The target is a SpoOB alpha-helical domain-containing protein from Bacillales, possibly just one domain of it.

Target sequence: METEKLTVGKALKFARHDFLNELQLMLLYMDLEDTPNARRTLLEATERMRHISMLEKLHMPKTEVWLSTFEWNHTVFSKKIKCNIVAGNRVAEDYAVADYLEQLICAIEKVVDPLEEYIVHIDVGATQDEWSIQLTIEGPLSEIPLKSQTVEGFQVSKICKDEQWTFTLSGQ

Starting nanobody, numbered sequentially like the target: QVQLVESGGGLVQPGRSLRLSCAASGYSFSFLVMAWYRQAPGKQRELVASISPGLREIYADSVKGRFTISRDNGKNTVYLQMNSLKPEDTAVYYCNVAYSDYWGQGTQVTVSS

Predicted structure:
């Protein structure tokens, strides 16, 4: 099934909904006088927004949009994203990277239990000359038909250990 | 127009269980934080449990470990499974869209020997 194209209107709707839900959860914890969980909810939201805002430093706008929005079209997944990006001029095939990520998440979605939710841990790193995007998913996953390979100027590797799959895209 | 209809209340003995349902209509249910509140005679309405679209559950301390909130977005329904009921749980239970004016009419739960 082809993923429906994300319009600006839909993106604004999803972003507002996510923001309102975070505020409502914080208010609910405050009403229960559960200050530790209210604080944790706020800190988590703040960290998520800080890391998402760092993605523009990659200079890979299609990939940035994908990383920021994929869970809206692939609802079995939730994301936790961390970024460590040094400003630099890295040459990357942005469209090819974004397309590969979509193919990857679709392949994973086909082998997970659709009645469960899965957290995708995303680590985005870049030095002056190199970049990497690492996706880590936990769970009893079937074999995923993706191999380590070079794809149009970037490399893809796959590691499975202790029911944890790690996929790394990297390039210069 | 948003309508919320609670059901499943009744009279039960201490230690027994009840399951409450709240059917929602005329609203985009899957995007909402849904909550159960209760009000005992002479007391203020209080939060019992809530559930977000991302399935995060929040419980009042008085019901943790005994009550479970869940949702079925396909049926636009939120549930409250109430186990190990105590006389102190006696109240009218209301379904609510969190932090809104949309409330159900309530369903009575009475826990008595």
């Amino acid at each position: 099934m082809e993923t429906e194209k994300l319009t600006v209107g839909k993106a604004l709707k999803f972003a507002r909904h996510d923001f309102l839900n975070e505020l409502q959860l914080m208010l609910l914890y405050m009403d229960l006088e559960d200050t530790p969980n209210a604080r944790r909810t706020l800190l988590e939201a703040t960290e998520r927004m800080r890391h998402i805002s760092m993605l523009e430093k990659l200079h890979m706008p299609k990939t940035e949009v994908w990383l920021s929005t994929f869970e809206w079209n692939h609802t079995v997944f939730s994301k936790k994203i961390k970024c460590n990006i040094v400003a630099g001029n890295r040459v990357a095939e942005d469209y090819a990277v974004a397309d590969y990520l979509e193919q990857l998440i679709c392949a994973i979605e086909k082998v997970v239990d659709p009645l469960e939710e899965y957290i995708v841990h995303i680590d985005v790193g870049a030095t002056q000359d190199e970049w990497s995007i690492q996706l880590t998913i936990e769970g009893p996953l079937s074999e995923i038909p993706l191999k380590s390979q070079t794809v149009e100027g970037f490399q893809v590797s796959k590691i499975c250990k202790d029911e944890q799959w790690t996929f790394t895209l990297s390039g210069q | 127009q948003v309508q919320l209809v609670e059901s499943g209340g009744g009279l039960v003995q201490p230690g027994r269980s009840l399951r409450l349902s709240c059917a929602a209509s005329g609203y985009s249910f899957s995007f909402l934080v849904m909550a159960w509140y209760r009000q005992a005679p002479g007391k203020q309405r209080e939060l019992v449990a809530s559930i977000s679209p991302g399935l995060r559950e929040i419980y009042a301390d008085s019901v943790k470990g005994r009550f479970t909130i869940s949702r079925d977005n396909g049926k636009n329904t939120v549930y409250l499974q109430m186990n190990s009921l105590k006389p102190e749980d006696t109240a009218v239970y209301y379904c609510n869209v969190a932090y809104s004016d949309y409330w159900g009419q309530g369903t009575q739960v009475t826990v008595s020997s």

All structures and outcomes here are computed predictions, not measurements.

## Position 53 in CDR2

Is the proline 53 to phenylalanine variant a stronger or weaker binder than the baseline, our starting design? Weaker, by prediction. Pro53 rests against the target's Asn21, whereas the variant has no reliable placement on the target. A large aromatic group may not fit here, or the loop may need proline's rigidity.

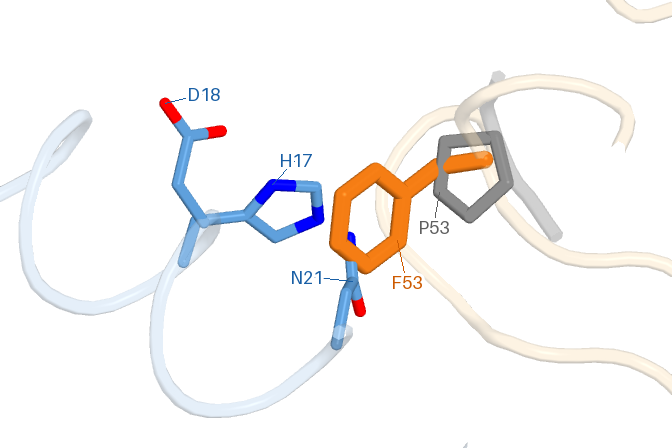
Proline 53 to phenylalanine, overlaid on the earlier pose near His17, Asp18 and Asn21, with the old side chain gray, the new one orange and target residues blue. Only one of the repeated predictions is pictured each time, with dashes for its possible hydrogen bonds; the description keeps to bonds found in a majority of the models.

## Position 50 in CDR2

Is serine 50 to valine a gain or a loss for predicted binding? Seemingly a wash. Both side chains touch the target's Leu28. Valine should suit a leucine neighbor, but the binder's Ile58 loses its own contact with Leu28, perhaps canceling any benefit. Ser50 stays.

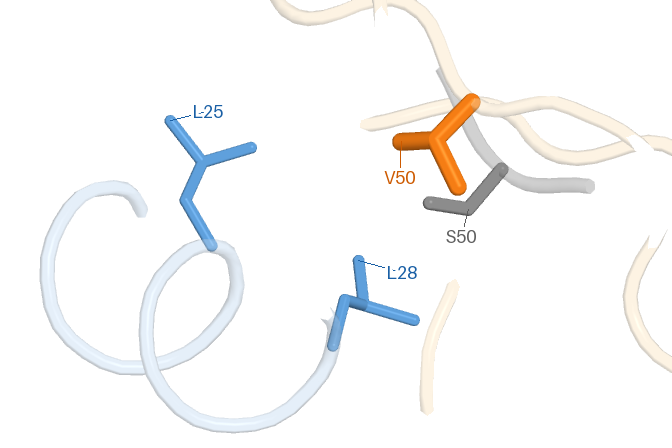
Serine 50 to valine, with the target's Leu25 and Leu28.

## Position 31 in CDR1

Can phenylalanine 31 to serine be regarded as beneficial for engaging the target? No, it is predicted to be detrimental. Phe31 lies against the target's Phe14, and with serine the binding arrangement becomes uncertain. A small polar group is probably poor cover for that greasy ring.

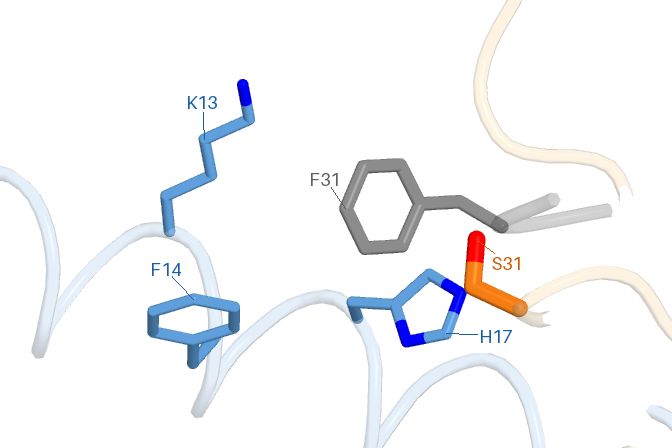
Phenylalanine 31 to serine, with the target's Lys13, Phe14 and His17.

## Position 56 in CDR2

Does arginine 56 to leucine push the expected affinity up or down? Down. Arg56 leans on the target's Leu25, hydrogen bonds to Thr41 and forms a salt bridge with Glu44. Leucine can supply neither polar interaction, which may be why the variant finds no convincing fit.

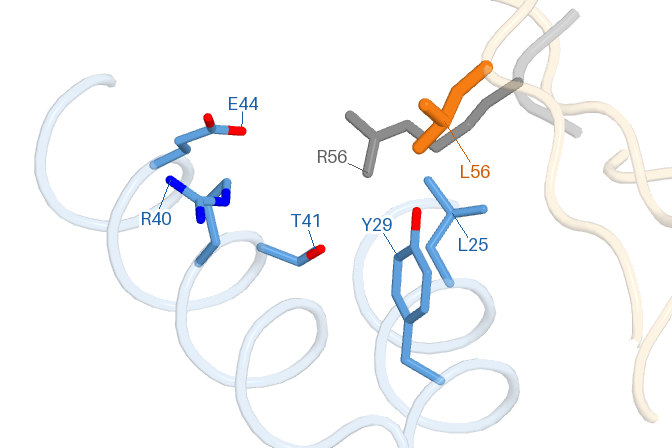
Arginine 56 to leucine, with the target's Leu25, Tyr29, Arg40, Thr41 and Glu44.

## Position 33 in CDR1

Does the valine 33 to serine variant lose affinity for the target? Yes, predicted affinity is lost. Val33 sits against the target's Gln24, while the serine variant cannot be positioned with confidence. Although glutamine has a polar tip, its carbon stem may prefer valine's nonpolar bulk.

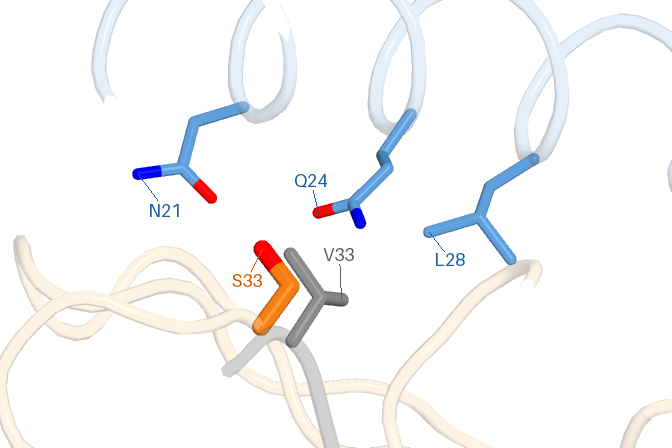
Valine 33 to serine, with the target's Asn21, Gln24 and Leu28.

## Position 99 in CDR3

Is the tyrosine 99 to phenylalanine variant stronger or weaker than the baseline? Weaker, in the model. Tyr99 nestles among the target's Gln24, Leu27, Leu28 and Asp31, hydrogen bonding to Asp31 and the backbone of both leucines. Phenylalanine lacks only the hydroxyl, yet yields no dependable complex, suggesting that this group helps anchor the ring.

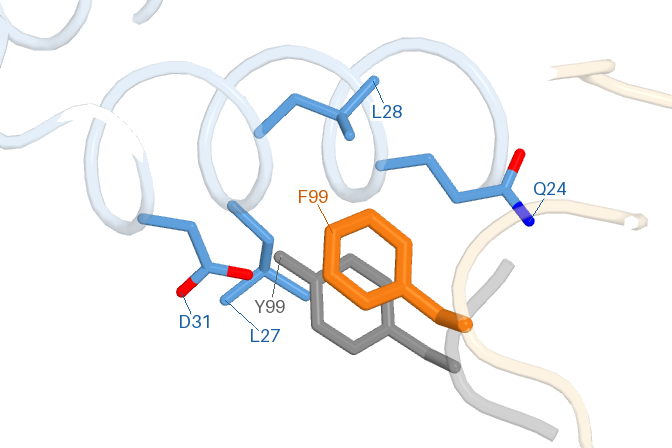
Tyrosine 99 to phenylalanine, with the target's Gln24, Leu27, Leu28 and Asp31.

## A larger ring at 31

Would phenylalanine 31 to tryptophan be a gain or a loss? Apparently neither, for computed binding. Trp31 keeps the contact with the target's Phe14, reaches His17 and hydrogen bonds through its backbone to Asn21. The binder's Ala98 also gains a backbone hydrogen bond to the target's Gln24. The contacts don't explain why these additions bring no advantage, and Phe31 stays.

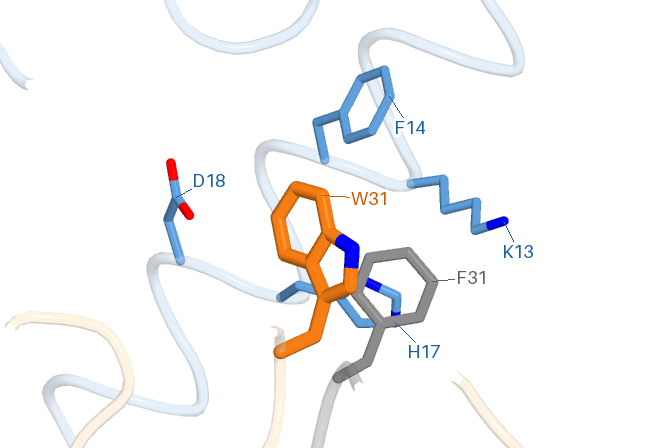
Phenylalanine 31 to tryptophan, with the target's Lys13, Phe14, His17 and Asp18.

## A branched chain at 53

Is proline 53 to leucine beneficial for engaging the target? No, the prediction is that it hurts. As with phenylalanine, proline's contact with the target's Asn21 gives way to an uncertain complex. Both replacements are larger and free the backbone, so crowding and lost loop shape remain equally plausible.

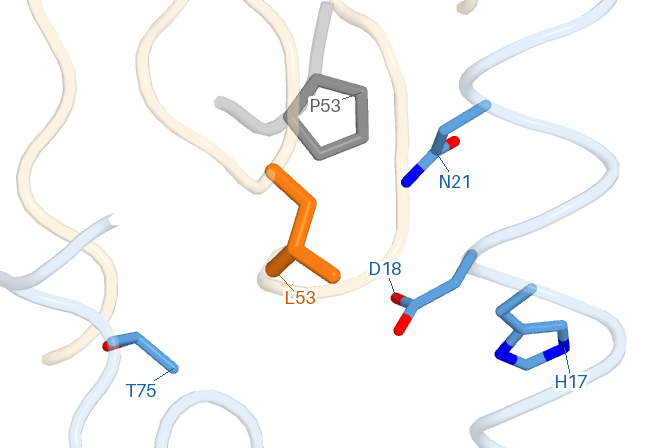
Proline 53 to leucine, with the target's His17, Asp18, Asn21 and Thr75.

## A flexible chain at 99

Does tyrosine 99 to methionine move affinity up or down? Down, as modelled. Methionine is hydrophobic enough for the target's Leu27 and Leu28, but cannot reproduce tyrosine's hydrogen bonding around Asp31, and no credible placement emerges. Together with the phenylalanine result, this suggests that hydrophobicity alone is insufficient here.

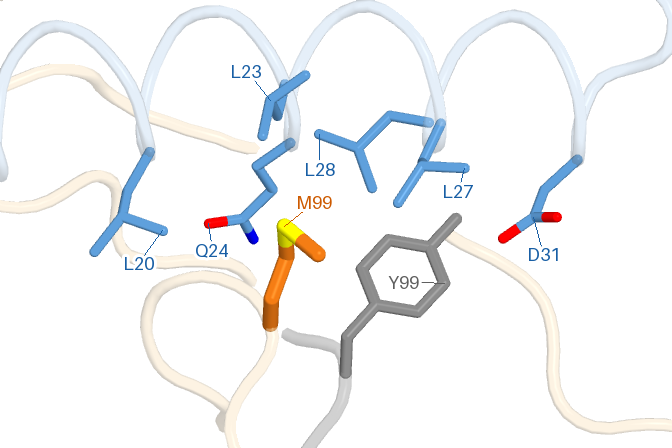
Tyrosine 99 to methionine, with the target's Leu20, Leu23, Gln24, Leu27, Leu28 and Asp31.

## Position 57 in CDR2

Does the glutamate 57 to lysine variant lose affinity? No, it gains predicted affinity. Glu57 only grazes the target's Tyr29, whereas Lys57 forms a salt bridge with Glu117, in a target loop. The binder's Arg56 also pairs with the target's Glu22, although Ser50 eases off Leu28. Reversing the charge likely suits these acidic surroundings, and Lys57 joins the baseline.

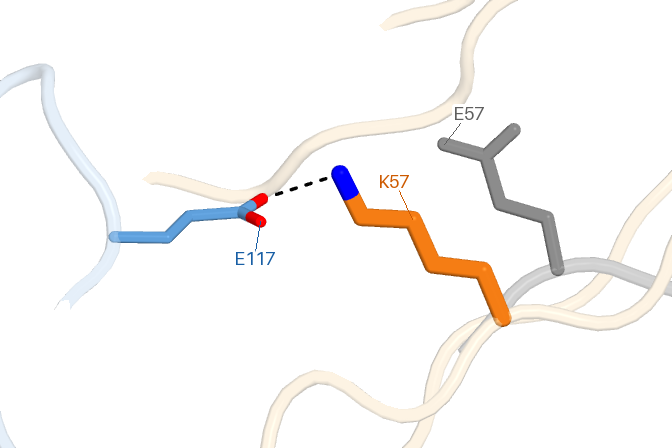
Glutamate 57 to lysine, with the target's Glu117.

## Position 54 in CDR2

Is the glycine 54 to histidine variant stronger or weaker than this new baseline? Stronger, by prediction. Gly54 hardly reaches the target's Ser78. His54 fits against Glu71, Thr75, Phe77 and Ser78, and hydrogen bonds to the backbone of Thr75 and Phe77. Its polar ring seems to fill unused space.

Other contacts shift too. The binder's Lys57 trades its salt bridge for a hydrogen bond to the target's Leu115 backbone, and Arg56 settles against the target's Glu117, away from the like-charged Arg48. The binder's Ala98 gains a backbone bond to Gln24, while Ser52 leaves Leu25. His54 is carried forward.

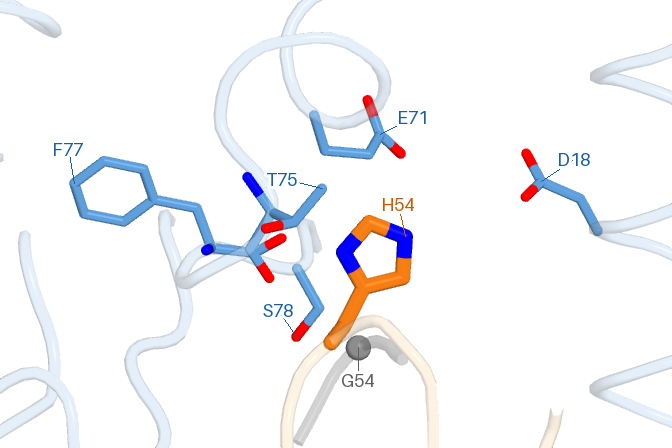
Glycine 54 to histidine, with the target's Asp18, Glu71, Thr75, Phe77 and Ser78.

## A charge at 50

Is serine 50 to lysine a gain or a loss? Seemingly a large loss of predicted binding. Ser50 now just brushes the target's Leu28, and the lysine variant has no trustworthy fit. Since valine was tolerated earlier, the likely trouble is forcing a long, charged chain against a hydrophobic patch.

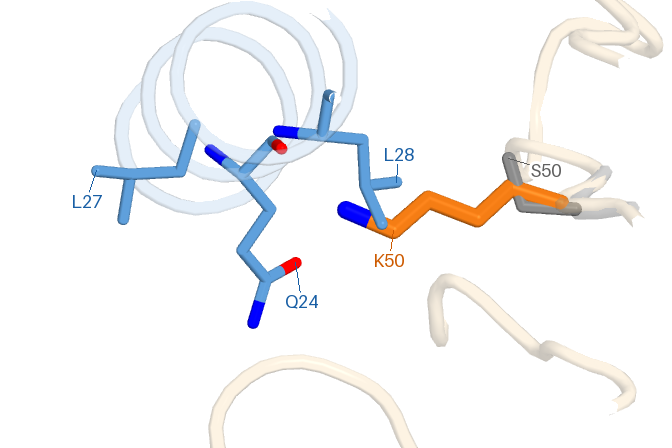
Serine 50 to lysine, overlaid on the earlier pose near the target's Gln24, Leu27 and Leu28.

## Position 55 in CDR2

Can leucine 55 to asparagine be considered beneficial? Yes, it is predicted to help. Leu55 merely skims the target's Val76, Pro114, Glu116 and Glu117. Asn55 hydrogen bonds to the backbone of Pro114 and Glu116, and the binder's Ser52 returns to the target's Leu25. An amide probably serves this exposed backbone better than a loosely held hydrocarbon does. Asn55 enters the baseline.

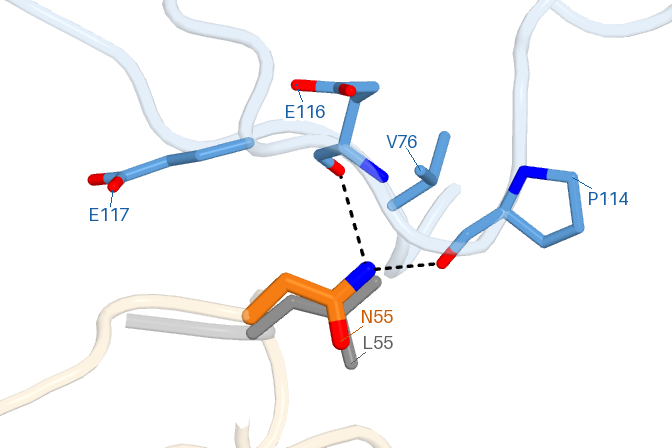
Leucine 55 to asparagine, with the target's Val76, Pro114, Glu116 and Glu117.

## A branched chain at 31

Does phenylalanine 31 to valine send the expected affinity up or down? Neither direction, it seems. By now Phe31 touches the target's Lys13, Phe14 and His17, with a backbone hydrogen bond to Asn21. Val31 keeps all but the Lys13 contact, and the binder's Ser50 regains the target's Leu28. With tryptophan also tolerated and serine not, hydrophobicity appears to matter more than size. Phe31 remains.

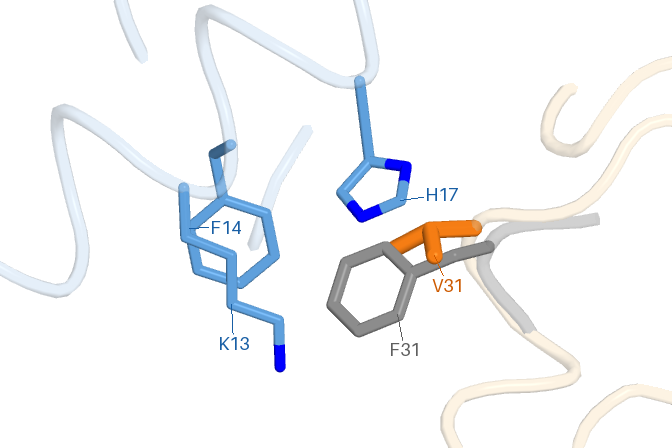
Phenylalanine 31 to valine, with the target's Lys13, Phe14 and His17.

## A charge at 54

Does the histidine 54 to lysine variant lose affinity? Yes, according to the prediction. Lys54 adds a salt bridge with the target's Asp18 and still touches Glu71 and Ser78, but gives up the packing and hydrogen bonds at Thr75 and Phe77. The binder's Asn55 also loses its bond to the target's Glu116. The new charge pair apparently cannot repay those losses, so His54 stays.

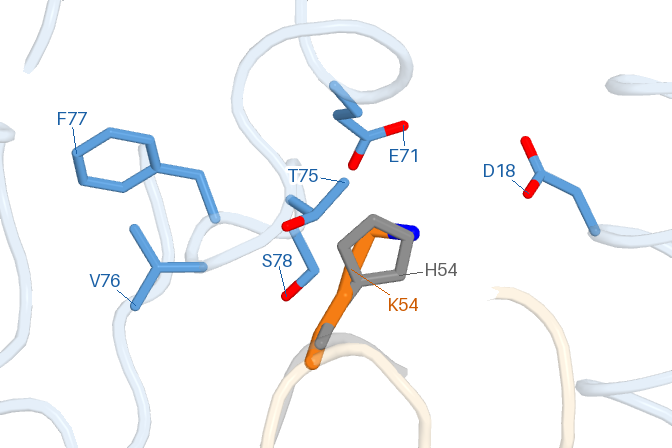
Histidine 54 to lysine, with the target's Asp18, Glu71, Thr75, Val76, Phe77 and Ser78.

## What this target wants

The best design combines glycine 54 to histidine, leucine 55 to asparagine and glutamate 57 to lysine. Its predicted binding is far better than that of the start, although the modelled interface is only moderately certain.

Final sequence: QVQLVESGGGLVQPGRSLRLSCAASGYSFSFLVMAWYRQAPGKQRELVASISPHNRKIYADSVKGRFTISRDNGKNTVYLQMNSLKPEDTAVYYCNVAYSDYWGQGTQVTVSS

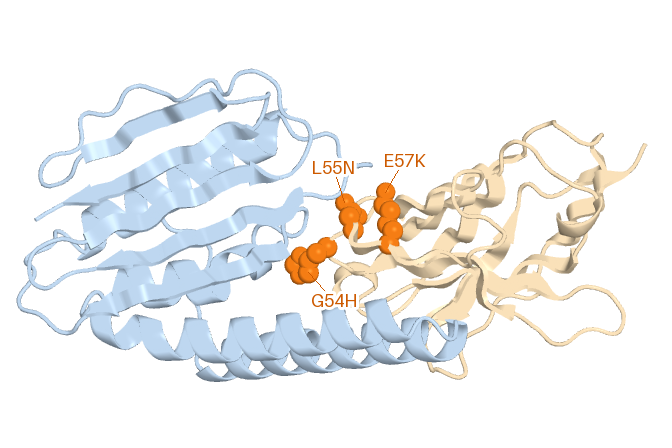
The whole final complex, with the target pale blue, the binder pale orange and side chains that differ from the start as orange spheres.

Along the target's helical surface, the predictions favor hydrophobic cover with well-placed polar groups. Binder position 31 wants a nonpolar side chain against Phe14, Val33 and Pro53 are worth keeping beside Gln24 and Asn21, and Tyr99 appears to need its hydroxyl near Asp31. The binder's Leu47 and Ile58 also cover the target's leucines, though neither was varied.

Toward the target's loops, the predictions favor CDR2 side chains that can hydrogen bond to backbone: histidine at 54, asparagine at 55 and lysine at 57. Arginine is preferred over leucine at 56, although its partners shift and it ends up against the target's Leu25 and Glu117, near the like-charged Arg40.

They disfavor serine at 31 or 33, bulky replacements for Pro53, purely hydrophobic ones for Tyr99, and lysine at 50 or 54. Positive charge seems welcome where it can reach the acidic loop, but not beside Leu28 or at the expense of a well-fitted histidine.